Researcher: The target is a Pseudomonadota aromatic alcohol reductase, possibly one domain of it: MDNRKIDLSDMLVLGAGQLGMAVLRALAPRVRAANELLTVLVAPQMVNNPSEQDRANLAELKALGLEIMGFDLGADENALADLFKRYRTVVNCTGFVAVRGRN

The starting antibody Fv, numbered sequentially along its heavy (H:) and light (L:) chains, is: VH: QVQLQESGPGLVKPSETLSVTCTVSGGSNSYIEYQNGWIRQPPGKGLEWIGSIGQGGSTYYNPSLKSRVTISVDTSKNQFSLKLSSVTAADTAVYYCARGPGIITPGDDQSRLGYIEHWGQGTLVTVSS VL: DIQMTQSPSTLSASVGDSVTITCRASQSIGLYLAWYQQKPGKAPKLLIYKEKRLESGVPSRFSGSGSGTEFTLTISSLQPDDFATYYCQQEFSSPWTFGQGTKLEIK

Modelled complex:
Amino acid sequence: MDNRKIDLSDMLVLGAGQLGMAVLRALAPRVRAANELLTVLVAPQMVNNPSEQDRANLAELKALGLEIMGFDLGADENALADLFKRYRTVVNCTGFVAVRGRN
Amino acid sequence: QVQLQESGPGLVKPSETLSVTCTVSGGSNSYIEYQNGWIRQPPGKGLEWIGSIGQGGSTYYNPSLKSRVTISVDTSKNQFSLKLSSVTAADTAVYYCARGPGIITPGDDQSRLGYIEHWGQGTLVTVSS
Amino acid sequence: DIQMTQSPSTLSASVGDSVTITCRASQSIGLYLAWYQQKPGKAPKLLIYKEKRLESGVPSRFSGSGSGTEFTLTISSLQPDDFATYYCQQEFSSPWTFGQGTKLEIK
């Protein structure tokens, strides 16, 4: 049995769709118990001009105790590389190349 | 690298409108939605947040300044501006423009300026007859 | 409004010392606290955000700790460049508020 502790510091989740929400529900209680902050990146319109459905989705994310930020998928590669340097673990739940954060 | 530069008149008469403009230069980073804002510091005193404006044009103002504040954007010039109406001597301060990520926390329903990554150098605005 | 109270207001120390500055929030702010350094005649500079994350380019002798309502900034092995005024800021709930500042002076 592998008892190695997963480091929950500096975690970033990309996307809050069906897969993203499943990941966030599993991680958020553990990250909070470890006195860490979990950040989720969502579509820009969700934070700038949310629809009624977006507000409902945001309310669920807030109930999990998350930090929520807007994310422009059109960002240049250097900006994305700098963002990922700030995080230990990045979990991509956007439906593009599905790479789960494995330490 | 993002740079912020304040400009505007350094002297304003009581009861008139204080106006400061911030010019944004450098930086092509757009992966995180940012917000721009204003913070002031009376000489020898602490910092007071004035308000912010997001990329979607939504504004948020410190209730203590109530309806005296207007923050606006001129995207064609990469500028955003502060107007503070009906000024008194108490409004004498160094005015800083600011930029940081837009965040939503469990404590509020709106995306607004979080921690401040970039500060202008500040400009002193004196309210005097 | 969430009030932020710093202590002490003034702190005297020597180069090489380790010092701690405390910031207290009037209600829980989770981990949503930032620290800024300001030197005379200059704009503030971000040191720490989200309670303990160091901003790029900030020396590792700066560290943050705390949660909820009580937070500390620790500066180990003080350098001459560290004598400045320090401000905390909550970023949890609007309006954003700052502590009144702690002036760190050379002894």

Modeller: Every structure and outcome here is computed, not measured in an assay.

Researcher: Would the L:L31→R variant bind less well than the starting design?

Modeller: Yes, less well, by prediction. In CDR-L1, leucine rests against the target's N35, E36 and L37, whereas arginine only grazes them. A compact nonpolar side chain seems to fit this loop better.

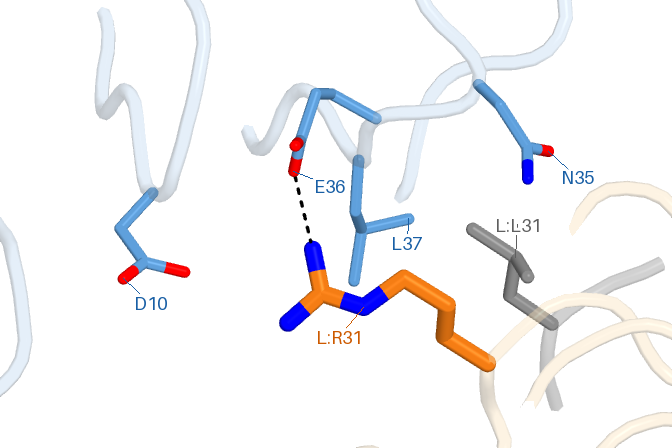
L:L31→R beside D10, N35, E36 and L37, with the old side chain gray, the new one orange and target residues blue. The close-ups each come from a single predicted structure, whose polar contacts are dashed; the text counts only contacts that most of the models share.

Researcher: Would H:S30→K be a step backward?

Modeller: No, the prediction is more like standing still. Neither side chain at this CDR-H1 position keeps hold of the target, so the starting sequence remains the working design.

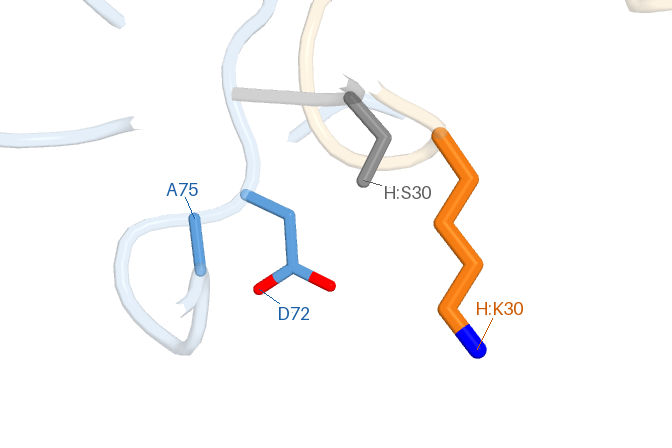
H:S30→K with target D72 and A75.

Researcher: Would H:I104→S tighten or loosen the grip?

Modeller: Loosen it, in the model. This CDR-H3 isoleucine packs against target V47, K62 and I68. Serine keeps the backbone hydrogen bond and packing with I68 and hydrogen-bonds to K62, but loses V47. The polar bond apparently cannot replace the hydrophobic bulk.

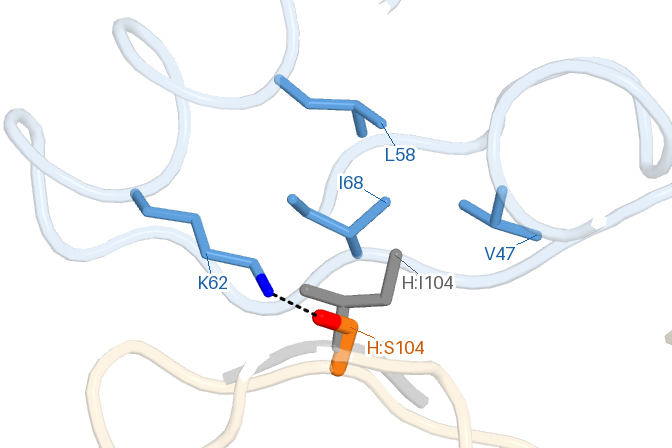
H:I104→S with target V47, L58, K62 and I68.

Researcher: What happens to affinity with L:L31→D?

Modeller: Predicted affinity falls sharply. The complex cannot be placed reliably, so the new contacts are unknown. Aspartate plausibly sacrifices leucine's packing while bringing negative charge near target E36.

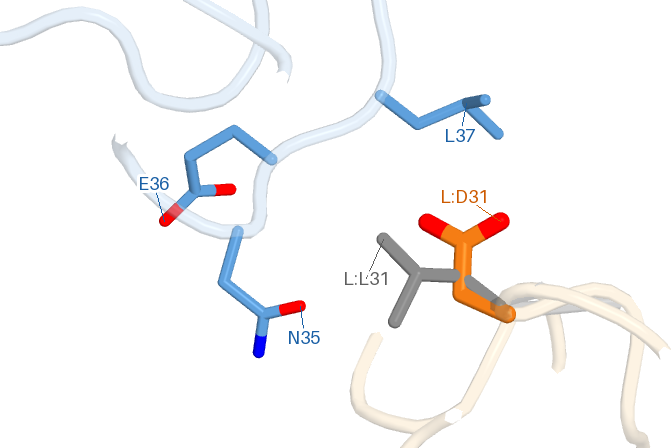
L:L31→D laid onto the earlier design's pose, with target N35, E36 and L37.

Researcher: Would H:I103→N bind less well than the working design?

Modeller: No, it is expected to bind about as well. Asparagine preserves this CDR-H3 position's packing against target E67 and M69 and adds a hydrogen bond to E67. The site seems to tolerate polarity, but isoleucine stays.

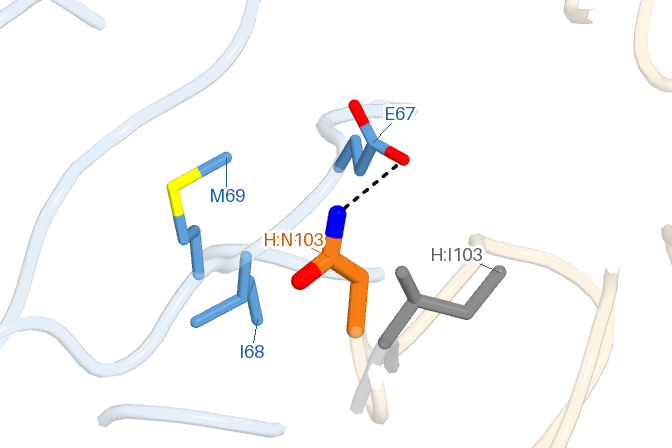
H:I103→N with target E67, I68 and M69.

Researcher: Would H:D108→E set the binder back?

Modeller: No, computed binding stays about level. This CDR-H3 residue hydrogen-bonds to target K62 through the backbone, and glutamate retains both that bond and the negative charge.

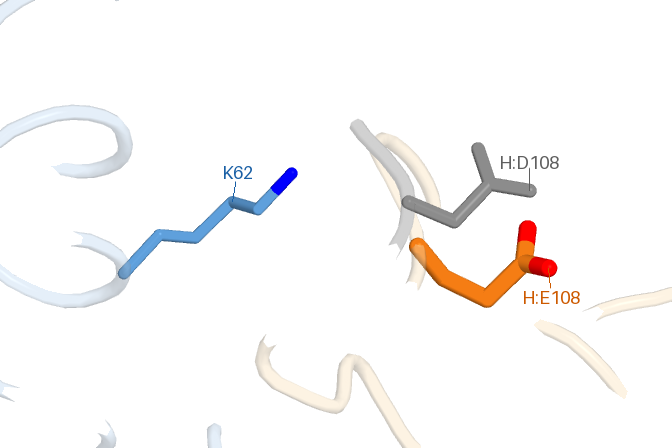
H:D108→E with target K62.

Researcher: Does H:D109→L tighten or loosen the hold?

Modeller: It is predicted to loosen it. Aspartate's salt bridge with target K62 gives way to simple packing, and H:I104 and H:D108 lose their contacts with that lysine too. The charge pair probably anchors this stretch of CDR-H3.

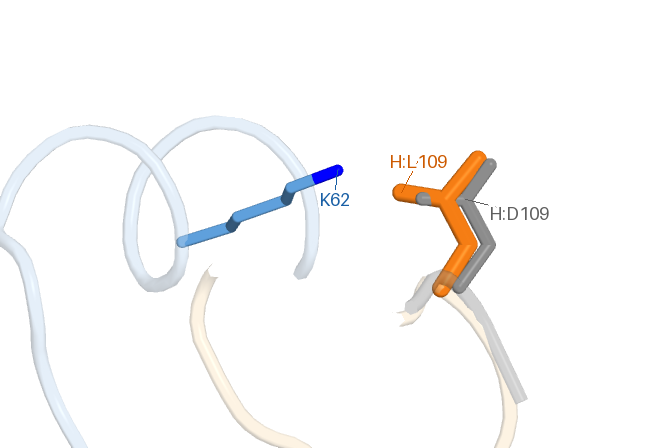
H:D109→L with target K62.

Researcher: What does L:Y32→A do to affinity?

Modeller: Modelled affinity drops steeply. The CDR-L1 tyrosine lies against target L37 and E67, while alanine holds neither. H:I103 also loses target M69, suggesting that the ring helps seat the neighbouring heavy-chain loop.

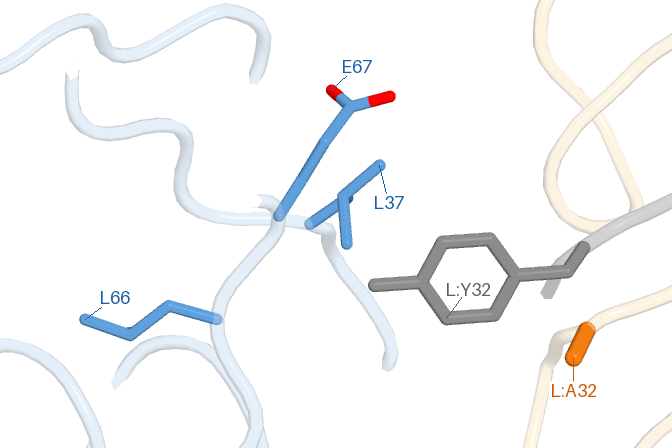
L:Y32→A with target L37, L66 and E67.

Researcher: Would H:P101→Y bind less well?

Modeller: No, it is predicted to bind better, and becomes the working design. This CDR-H3 proline touches only target M69; tyrosine reaches F71 and L83 as well, probably covering that hydrophobic patch more fully. Elsewhere, H:S28 gains a hydrogen bond to target D76, while H:E33 ends up near the like-charged D72.

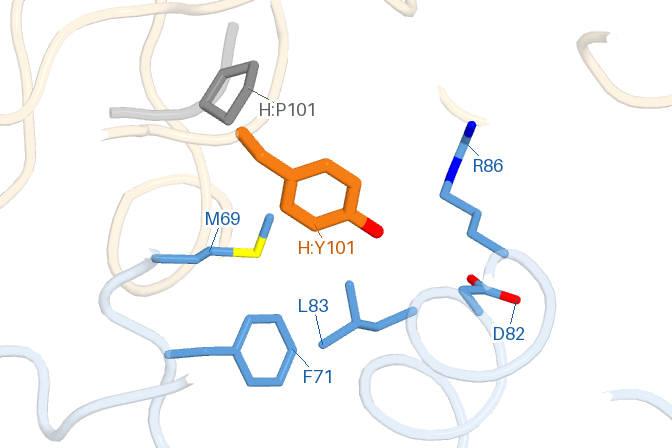
H:P101→Y with target M69, F71, D82, L83 and R86.

Researcher: Would H:I32→V be a step backward?

Modeller: No, the model has it standing still. In the working design, this CDR-H1 isoleucine has no consistent target contact. Valine picks up target P44, without enough benefit to be kept.

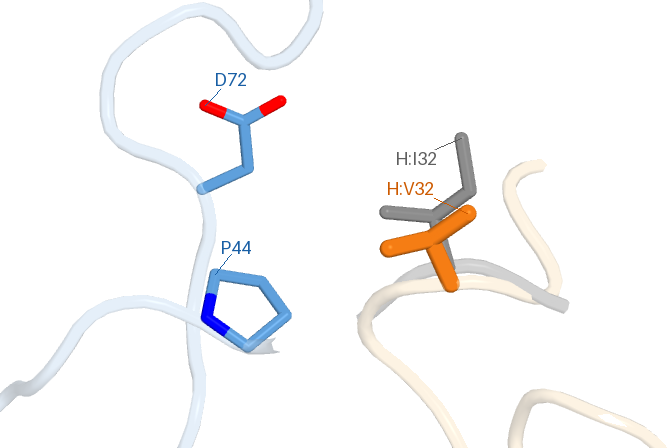
H:I32→V with target P44 and D72.

Researcher: Would H:Y115→K tighten or loosen the grip?

Modeller: Loosen it, according to the prediction. The CDR-H3 tyrosine only brushes target R86, but lysine puts a positive charge beside that arginine, and framework residue L:Y49 loses its hydrogen bond to it. Repulsion is the likely cause.

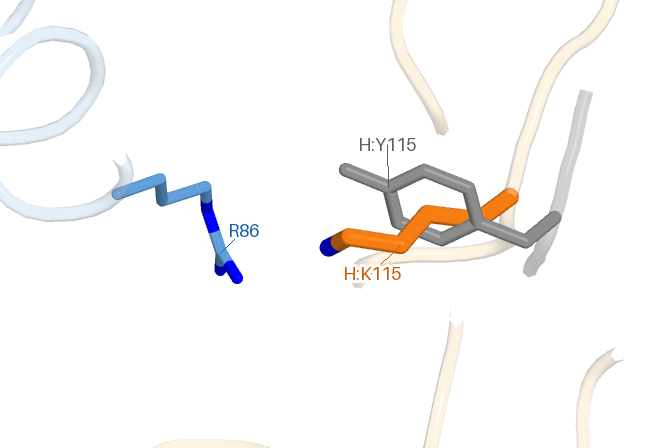
H:Y115→K with target R86.

Researcher: What happens to affinity when H:S111→F is introduced?

Modeller: Predicted affinity rises, and the substitution joins the working design. This CDR-H3 serine contacts only target V47, whereas phenylalanine extends to N48 and G70, plausibly filling spare room. H:G102 also gains a backbone hydrogen bond with target G70, and H:Y115 a hydrogen bond to R86, though some others are lost.

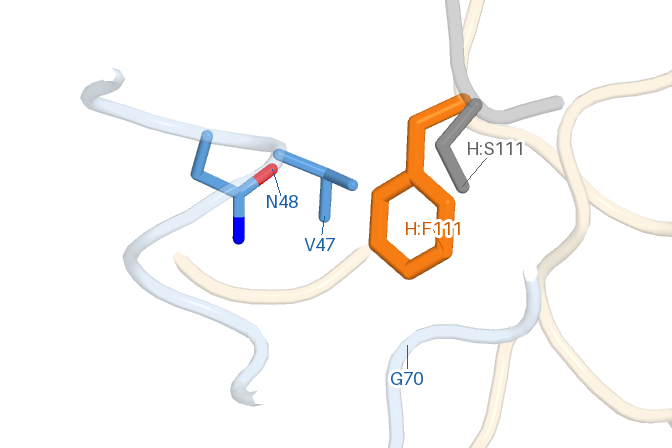
H:S111→F with target V47, N48 and G70.

Researcher: Would H:D108→L bind less well than the working design?

Modeller: Yes, far less well in the model. The backbone bond to target K62 survives, so the local contacts do not explain it. Since glutamate is tolerated on the starting design, negative charge or polarity may matter near that lysine.

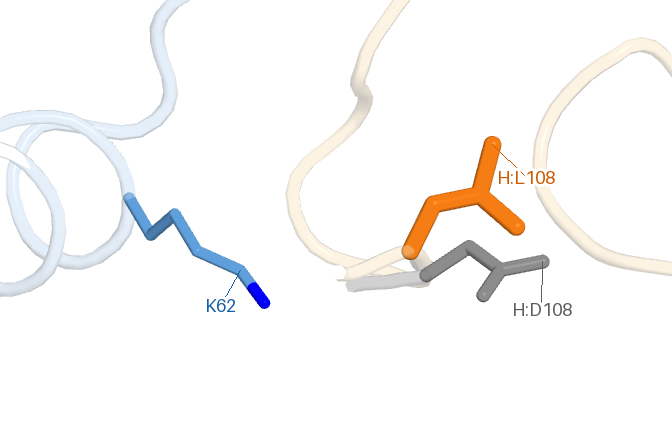
H:D108→L with target K62.

Researcher: Would H:Y101→G be a step backward?

Modeller: Yes, predicted binding worsens greatly. Glycine gives up tyrosine's packing against target M69, F71 and L83. CDR-H1 makes new contacts nearby, but these apparently cannot replace the ring, and glycine may also make CDR-H3 floppier.

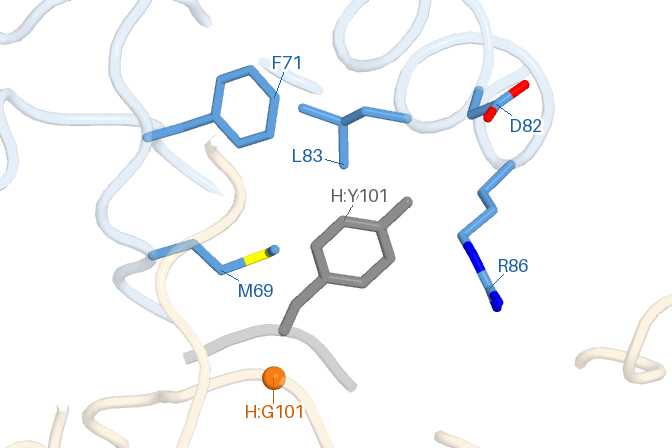
H:Y101→G with target M69, F71, D82, L83 and R86.

Researcher: Does H:Q55→Y tighten or loosen the hold?

Modeller: Likely neither, the prediction says. The CDR-H2 glutamine hydrogen-bonds to target N48, which tyrosine merely skims. That bond seems dispensable, though glutamine stays.

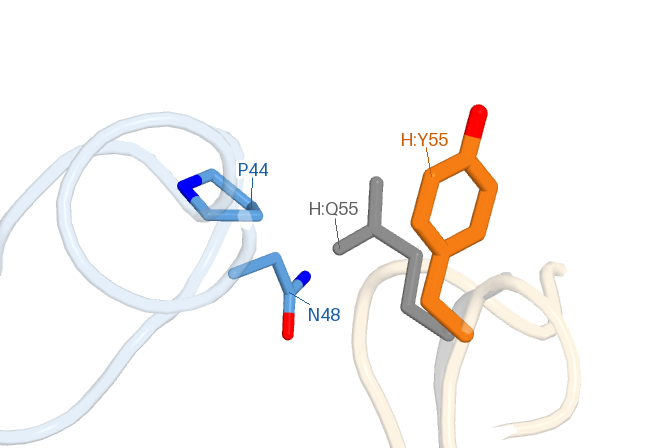
H:Q55→Y with target P44 and N48.

Researcher: What does H:E33→L do to affinity?

Modeller: Computed affinity rises, making this the working design. The CDR-H1 glutamate sits against target F71 and A75, close to the negative D72. Leucine instead packs against D76, A79 and L80 on a target helix, probably relieving repulsion while adding hydrophobic contact. The loop appears to resettle, with H:S28 hydrogen-bonding to target D82 and H:S30 to D76.

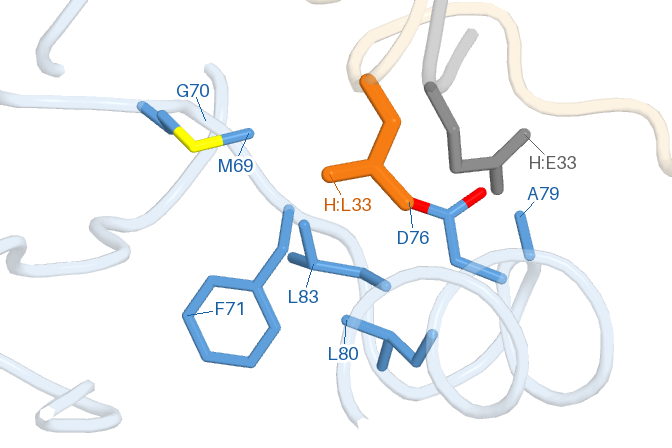
H:E33→L with target M69, G70, F71, D76, A79, L80 and L83.

Researcher: Would H:Y101→I bind less well?

Modeller: Yes, it is expected to bind much less well. Tyrosine now spans target M69, L83 and R86, while isoleucine keeps only M69, and H:S28 loses its hold on the helix. Considering proline and glycine too, the position seems to need the ring's reach, beyond hydrophobicity alone.

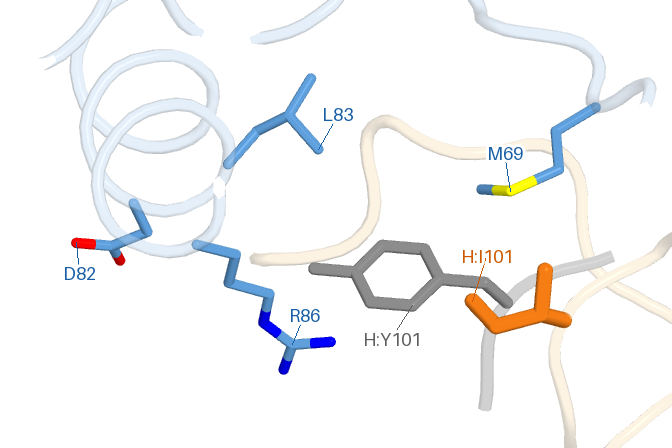
H:Y101→I with target M69, D82, L83 and R86.

Researcher: Would H:G102→N set the binder back?

Modeller: Yes, modelled binding worsens. Both residues lie only lightly against target I68 and M69, with asparagine also grazing G70, which explains little. H:S28 loses its bond to target D82 and H:Y31 loses P44, so glycine may permit a CDR-H3 shape that leaves CDR-H1 well seated.

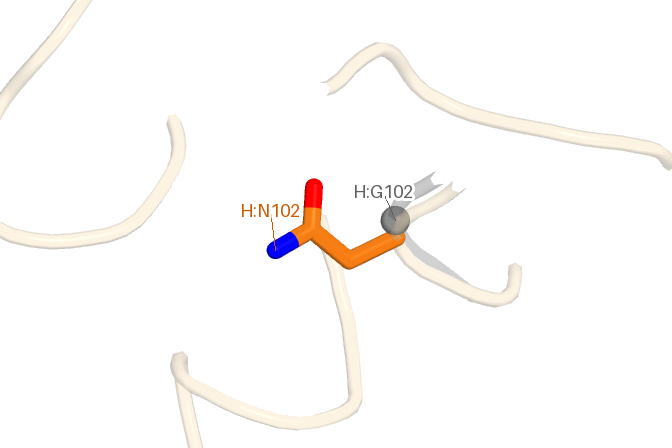
H:G102→N, with no target residue close enough to be drawn.

Researcher: Which design is best overall?

Modeller: The one carrying H:E33→L/H:P101→Y/H:S111→F, which has a confidently modelled interface and is predicted to bind far better than the start: VH: QVQLQESGPGLVKPSETLSVTCTVSGGSNSYILYQNGWIRQPPGKGLEWIGSIGQGGSTYYNPSLKSRVTISVDTSKNQFSLKLSSVTAADTAVYYCARGYGIITPGDDQFRLGYIEHWGQGTLVTVSS VL: DIQMTQSPSTLSASVGDSVTITCRASQSIGLYLAWYQQKPGKAPKLLIYKEKRLESGVPSRFSGSGSGTEFTLTISSLQPDDFATYYCQQEFSSPWTFGQGTKLEIK

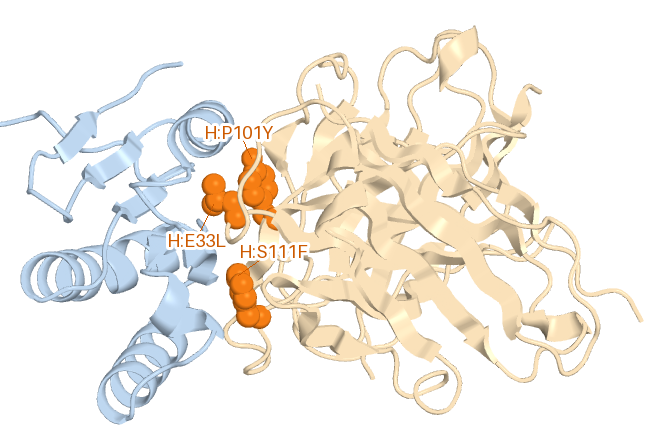
The whole final complex, with the target pale blue, the binder pale orange and the side chains that differ from the start as orange spheres.

Researcher: What does this target want from a binder?

Modeller: The predictions favor large or nonpolar side chains over its hydrophobic patches. That means tyrosine at H:101 across target M69, L83 and R86, leucine at H:33 against A79 and L80, phenylalanine at H:111 against V47, and isoleucine at H:104 against V47 and I68. On the light chain, they favor keeping L:L31 and L:Y32 around target L37.

They also favor matching charges, with aspartate at H:109 and an acidic residue at H:108 near target K62, and they prefer glycine to asparagine at H:102. The particular substitutions tried at H:30, H:32, H:55 and H:103 make little difference in the backgrounds tested.

The predictions argue against shrinking H:Y101, H:I104 or L:Y32, putting charge at L:31, replacing the acids near target K62 with leucine, or placing like charges beside target D72 or R86.